# Mutating a minibinder against a bacterial DUF2249 protein

The target, a bacterial DUF2249 domain-containing protein: MSDPVATVVLDVSSLPAPEPFERIIAALSELSPEGCLRVEHRREPFPLYPFLERAGYSWSVQRASQPMDPAIVLLIWKNPTAGSVRP

The starting binder, 92 residues long: MSEKEYKRLLRLYKSEKLSGKDKKILENILKIIEKLRREGDFMTADILAVGFREIESLVNDPNSSKKEMSDQIEDLGGMAIVIARLRKAAAQ

Computed backbone of the complex, before any changes:
């Protein structure tokens, strides 16, 4: 089980920049600690990744393999900070 | 602006892969990064700087397309706008 199951779905594939970033960040701010955001996008949102890394999120990217699929599916979830917080 | 960053900008301005509009967006992003560094907001500056380095990589990649580069430049400019809005809203 490498990727969590999406609990919130957001389709930004028809929105012009910068709306996809605004919508994603707003959705992340409301995401529960156990939640996973599925983002359906027209292209890979490269500038988002350093923000996600520094904000404590993990993500995975899947490119479409079928014409009916979204071009990009991005899954985003909060990094666990389990018992390794202390050395 | 550091000498390294200035030389990077000059190389981008010489590229025939970039439109004049895209070059202006990149110039503005670099100015924003420098301003953030002067203000001590190094985390925000780094977010944008990573994106700028990815675009430099695309410019140097012979297989990259003008559309791919223009899309990433547009997206980085958009991310800069969103960050500015978030910083303004979070003024505490």
């Amino acid at each position: 089980m490498s990727d969590p199951v999406a609990t919130v779905v957001l389709d930004v594939s028809s929105l012009p920049a910068p709306e996809p970033f605004e919508r994603i960040i707003a959705a992340l701010s409301e995401l529960s600690p156990e939640g996973c955001l599925r983002v359906e996008h027209r292209r890979e949102p490269f500038p988002l990744y350093p923000f996600l890394e520094r904000a404590g999120y993990s993500w995975s990217v899947q490119r479409a393999s079928q014409p009916m699929d979204p071009a990009i599916v991005l899954l985003i979830w909060k990094n666990p900070t389990a018992g390794s917080v202390r050395p | 602006m550091s000498e390294k960053e200035y030389k990077r900008l000059l190389r981008l301005y010489k590229s025939e892969k970039l439109s004049g509009k895209d070059k202006k967006i990149l110039e503005n992003i670099l100015k924003i990064i420098e301003k953030l560094r002067r203000e001590g907001d190094f985390m925000t500056a780094d977010i944008l700087a990573v994106g700028f380095r990815e675009i430099e990589s695309l410019v140097n990649d012979p297989n990259s397309s003008k559309k791919e580069m223009s899309d990433q430049i547009e997206d980085l400019g958009g991310m800069a706008i969103v960050i500015a809005r978030l910083r303004k809203a979070a003024a505490q």

The target site combines a hydrophobic patch (A17, P18, F21, I25, F46, P47, L48, P50, F51) with charged residues (E22, R43, E44, R54). The binder meets it with helices 3 and 4.

All structures and outcomes here come from a structural model and, though plausible, are untested by experiment. Each step mutates the parent, meaning the best design so far.

## Step 1: E5→D and G78→A

Problem: What follows from shortening an acid in helix 1 and adding a methyl group in helix 4?

Solution: The design is predicted to bind more tightly and becomes the parent. Binder G78 only grazes target P18 and F21, whereas A78 packs against both, although binder V82 loses P18. Position 5 makes no steady contact either way. Alanine probably fills a small gap and steadies the helix, but neither mutation is tested alone.

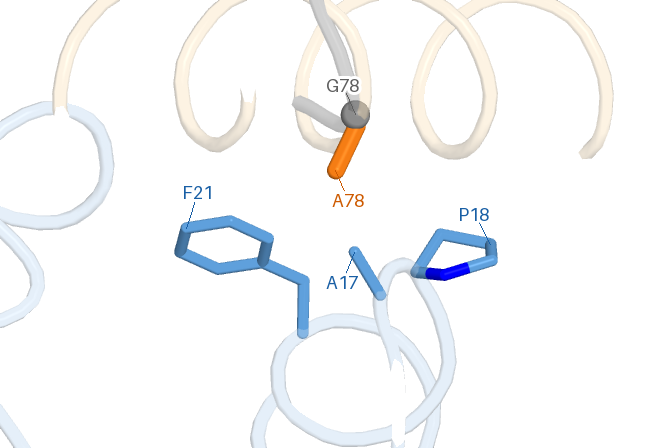
G78→A beside target A17, P18 and F21, with the old side chain gray, the new one orange and target residues blue. Each close-up shows one of several predicted models, with close polar atoms joined by dashes; the description keeps to bonds found in a majority of the models.

## Step 2: A78→E

Problem: How does a longer, charged side chain fare here?

Solution: It ranks far lower, and A78 stays. Binder E78 keeps target P18 and F21, adds A17 and hydrogen-bonds to the F21 backbone, while binder M79 gains target I25 and L48. Burying a carboxylate against this nonpolar surface likely costs more than the extra contacts return.

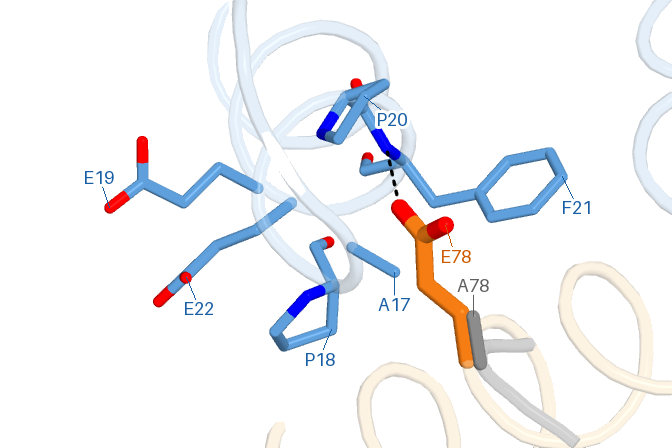
A78→E near target A17, P18, F21 and E22.

## Step 3: E74→L

Problem: What if leucine replaces this helix 4 acid?

Solution: The ranking holds about level, so the parent remains. Binder E74 packs against target A17 and forms a salt bridge with R43; leucine only brushes R43. Binder D71 loses its bridge to that arginine too, but D75 retains one, which may suffice.

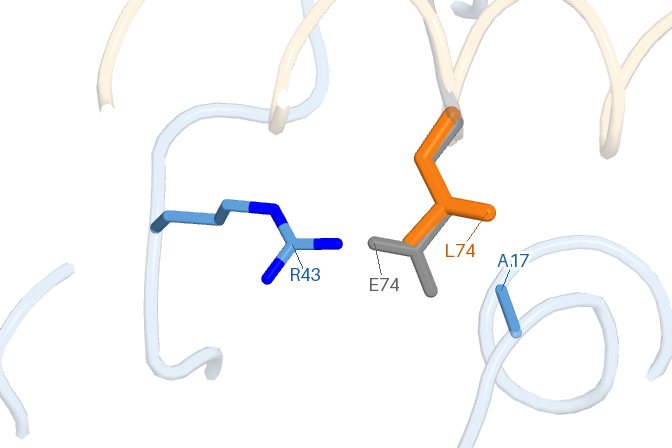
E74→L with target A17 and R43.

## Step 4: D46→H

Problem: What does histidine do at this helix 3 position?

Solution: Predicted binding hardly changes, and D46 is kept. Binder D46 pairs with target R54, while histidine makes no lasting contact. The salt bridge seems to contribute little, perhaps because water competes for both charges.

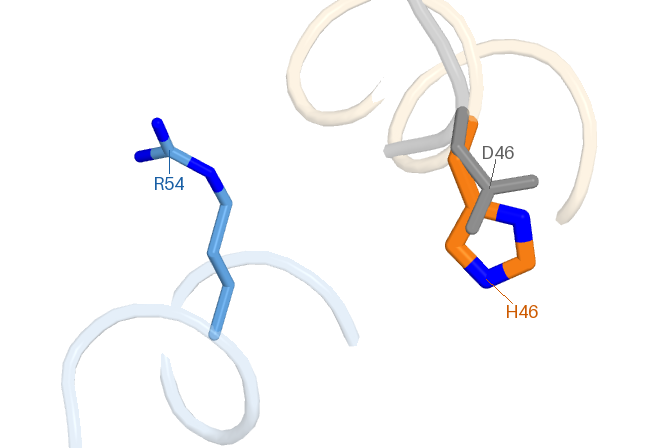
D46→H with target R54.

## Step 5: V50→T and Q72→H

Problem: What comes of a hydroxyl in helix 3 and an imidazole ring in helix 4?

Solution: The pair ranks lower and is dropped. Binder position 50 still rests on target P50, and position 72 on target F46. The contacts are unchanged, so they neither explain the decline nor single out a mutation.

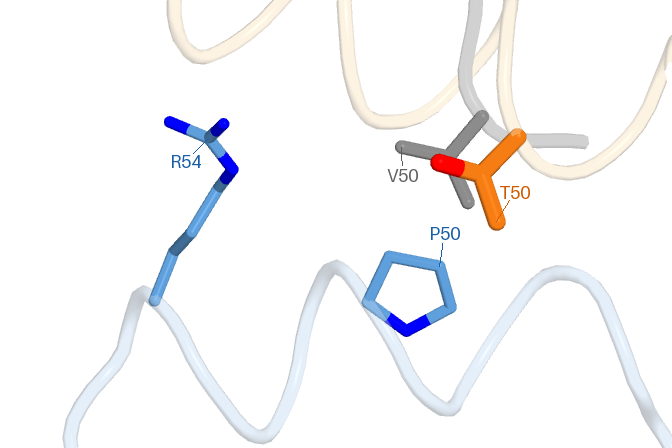
V50→T near target P50 and R54.

## Step 6: L76→N and R85→F

Problem: How does helix 4 respond when a leucine turns polar and an arginine turns aromatic?

Solution: The design is predicted to bind more weakly and is set aside. Binder N76 still meets target P47, but with an amide less suited to a nonpolar ring. Binder F85 gives up the salt bridge to target E22 and finds no steady partner. Elsewhere, helix 4 gains packing on target P18, I25 and F51, while binder M43 and D46 release target R54. Either mutation could be responsible.

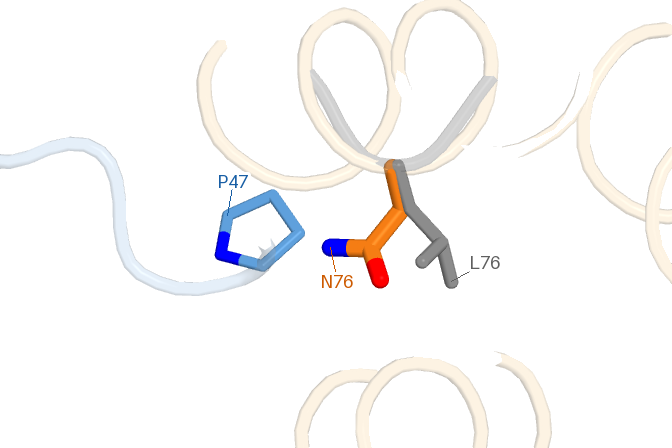
L76→N against target P47.

## Step 7: E74→K and D75→W

Problem: What happens when neighboring acids become lysine and tryptophan?

Solution: The ranking falls sharply, and the parent stands. Both binder acids originally bridge to target R43, with D75 also packing on F21 and P47. The variant cannot be placed reliably, so its contacts are unknown. Lysine may repel the arginine, and tryptophan may be too bulky.

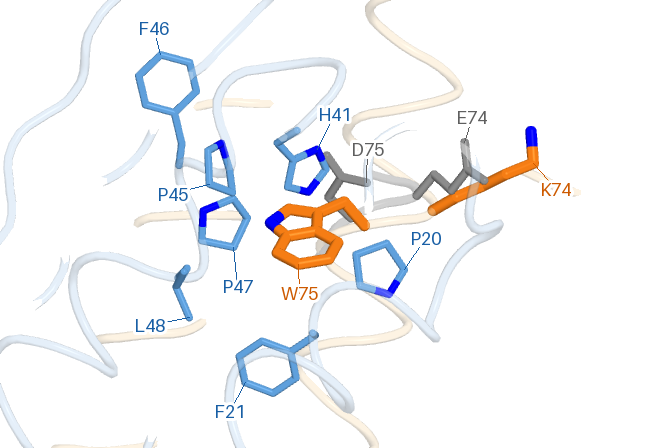
E74→K and D75→W near target F21, P45, F46 and P47.

## Step 8: E54→L and D71→S

Problem: What results from replacing one acid in each interface helix?

Solution: Much weaker binding is predicted, so neither mutation is kept. Binder E54 has no steady contact, whereas L54 reaches target F46. Binder S71 loses the aspartate's packing and salt bridge with target R43, and binder E74 lets go of both R43 and A17. Losing the grip on R43 is a plausible cause, though L54 may also interfere.

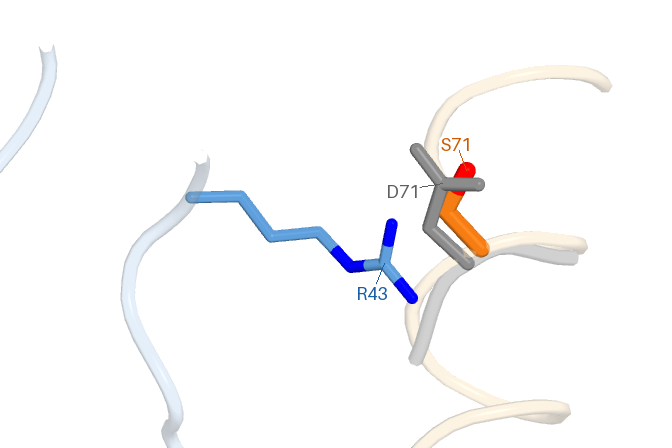
D71→S with target R43.

## Step 9: Q72→F and V82→N

Problem: What if helix 4 gains an aromatic ring and trades a valine for an amide?

Solution: This variant ranks far below the parent and is discarded. In the parent, binder Q72 lies against target F46 and V82 against target E22. The model finds no dependable arrangement for the variant, leaving the cause unresolved.

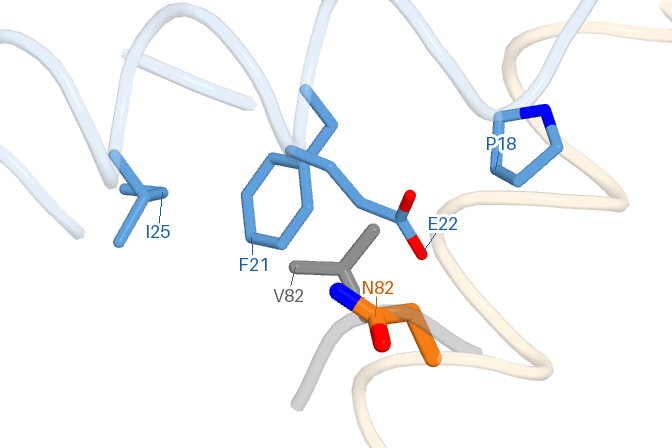
V82→N near target P18, F21, E22 and I25.

## Step 10: D71→Q and V82→Y

Problem: How do a neutral amide at 71 and a large ring at 82 fare?

Solution: The design is predicted to bind far more weakly, and the parent is retained. Its position on the target is uncertain. Glutamine lacks the charge that pairs binder D71 with target R43, and tyrosine may crowd the space valine occupies beside target E22. The two effects cannot be separated.

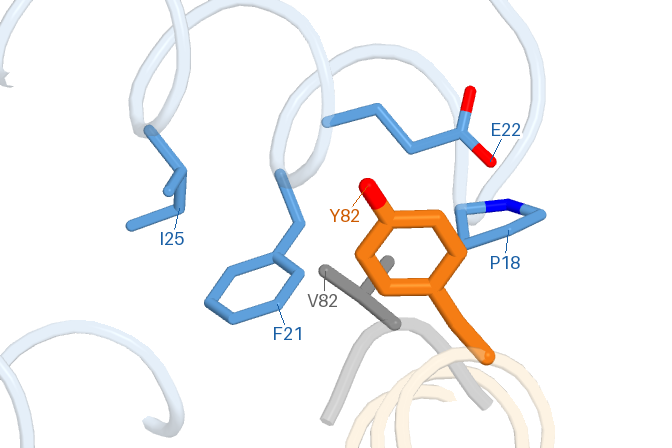
V82→Y near target P18, F21, E22 and I25.

## Step 11: E74→Q

Problem: What if position 74 keeps its shape but loses its charge?

Solution: It ranks about the same, and E74 stays. Glutamine holds neither target A17 nor R43. Binder D71 again loses its salt bridge, while V82 picks up target P18. Together with E74→L, this suggests the charge at 74 is dispensable.

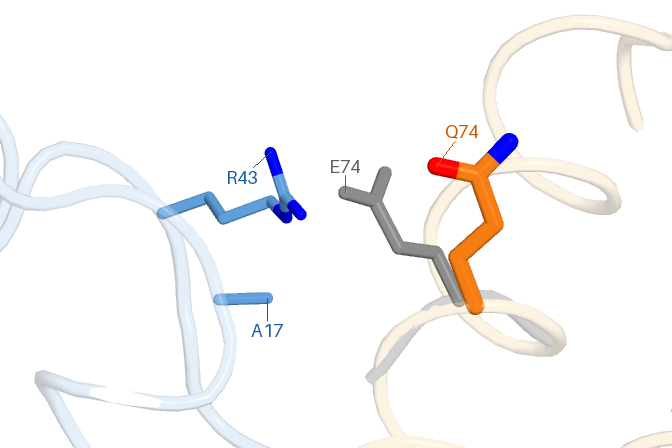
E74→Q with target A17 and R43.

## Step 12: T44→S

Problem: What does removing a methyl group from helix 3 do?

Solution: The design ranks higher and becomes the new parent. Neither threonine nor serine steadily touches the target. Binder M79 shifts from target F51 to L48, and binder R85 adds packing to its salt bridge with target E22. The benefit seems indirect, perhaps a small adjustment in how the helices sit.

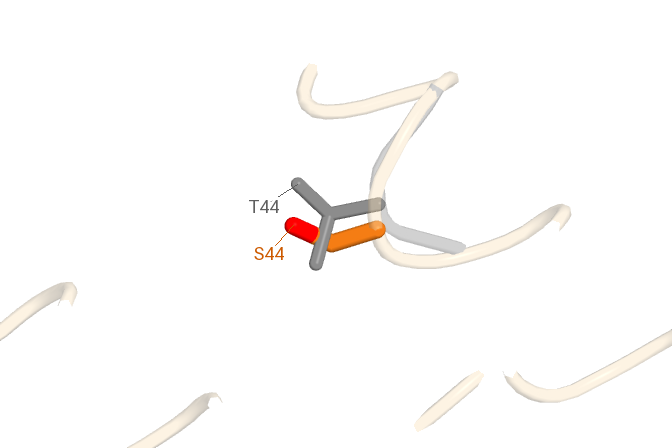
T44→S, with no target residue close enough to draw.

## Step 13: I32→N and V50→T

Problem: How does threonine at 50 fare alongside an asparagine in helix 2?

Solution: Predicted binding is essentially unchanged, and neither mutation carries forward. Binder position 32 stays clear of the target, and T50, similar in shape to valine, keeps the contact with target P50. This points tentatively to Q72→H as the liability in step 5, though the parents differ.

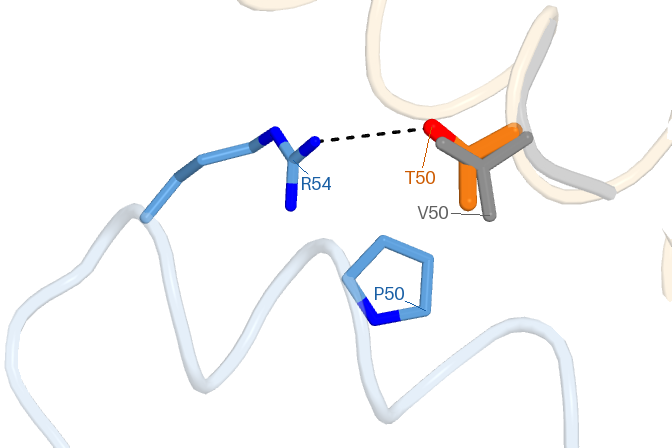
V50→T near target P50 and R54.

## Step 14: M43→L and L48→F

Problem: What follows from exchanging two hydrophobic residues in helix 3?

Solution: The design ranks much lower and is dropped. At binder position 43, packing on target R54 gives way to a backbone hydrogen bond, and binder D46 loses its bridge to R54. Binder position 48 has no steady target contact before or after. Binder M79 returns from target L48 to F51, and R85 loses its packing on target E22. One or both mutations may disturb the helix arrangement.

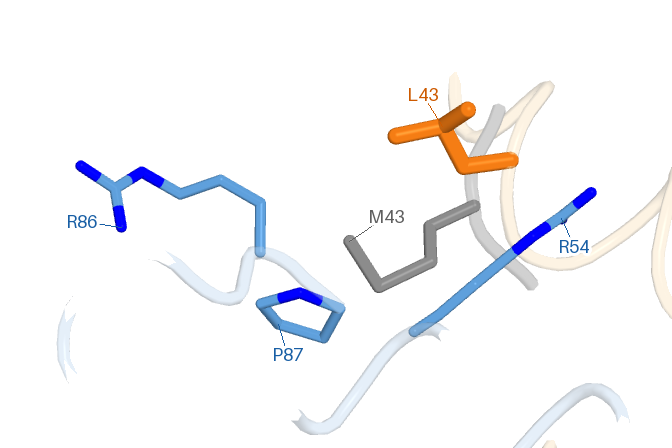
M43→L near target R54, R86 and P87.

## Step 15: D75→E and R85→N

Problem: What if an acid grows longer and an arginine becomes a short amide?

Solution: The pair is predicted to bind much more weakly, so the parent remains. Binder E75 keeps target F21, P47 and the R43 salt bridge, and adds packing on R43 and P45. Binder N85 loses the bridge to target E22 and scarcely reaches it. That loss echoes step 6, but crowding by the longer acid could also contribute.

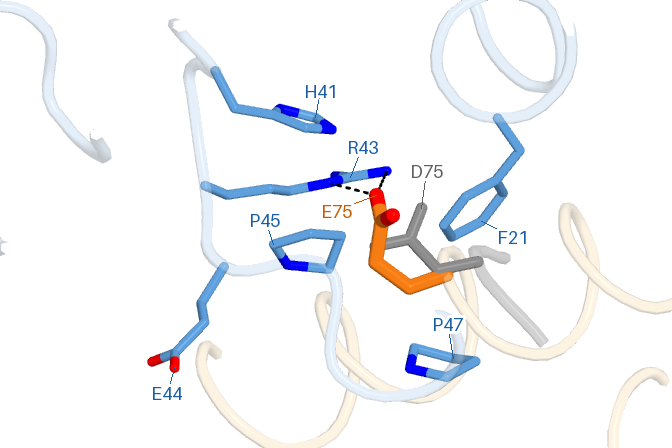
D75→E near target F21, R43, P45 and P47.

## Step 16: L58→A

Problem: What does trimming this helix 3 leucine do?

Solution: The ranking barely moves, and L58 is kept. Neither side chain makes steady contact with the target, consistent with a position outside the interface.

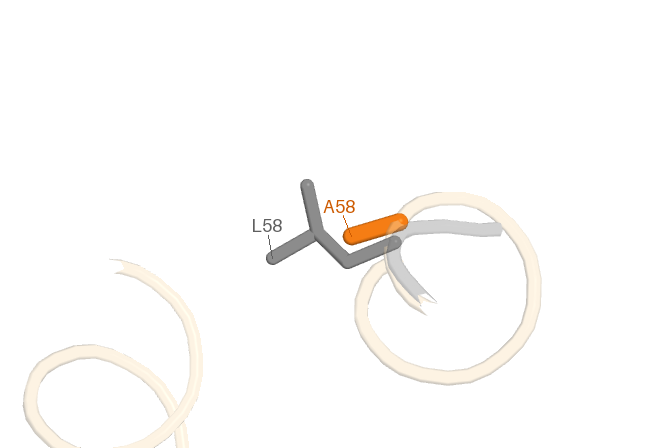
L58→A, with no target residue near enough to show.

## The resulting design

The best design comes from step 12 and carries E5→D, G78→A and T44→S. It ranks higher than the start, and its interface is predicted with confidence.

Its sequence: MSEKDYKRLLRLYKSEKLSGKDKKILENILKIIEKLRREGDFMSADILAVGFREIESLVNDPNSSKKEMSDQIEDLGAMAIVIARLRKAAAQ

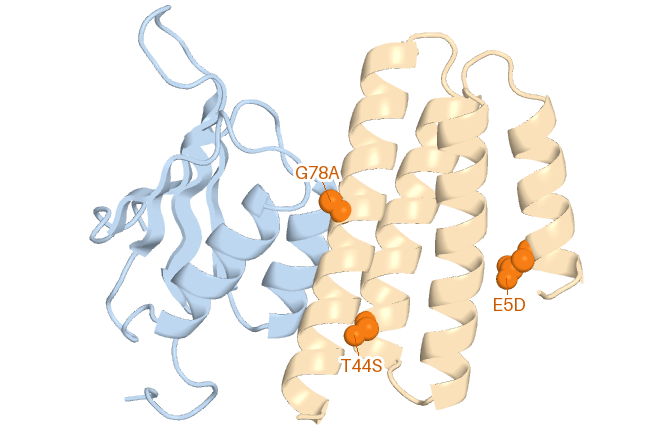
The final complex, with the target pale blue, the binder pale orange and side chains that differ from the start as orange spheres.

## What this target wants from a binder

The predictions favor nonpolar coverage of the hydrophobic patch. Binder helix 4 supplies most of it: a small A78 on target P18 and F21, I81 on P18, L76 on P47, M79 on F21, P47 and L48, and L86 on I25. From helix 3, binder I47 covers target P50, F51 and R54, helped by M43 on R54 and V50 on P50. Behind the interface, serine is favored over threonine at binder position 44.

Around the patch, the predictions favor complementary charges: binder D71 and D75 facing target R43, and binder R85 facing target E22. These residues, like Q72 and V82, are only changed in pairs, so their individual importance is uncertain. The salt bridges from binder D46 and E74 each appear optional.

The clearest thing to avoid is glutamate at binder position 78. Bulky replacements at 75 or 82 and loss of the arginine at 85 also occur only in lower-ranking designs. Extra contacts alone do not ensure tighter predicted binding; the side chain's size and polarity must suit the surface it meets.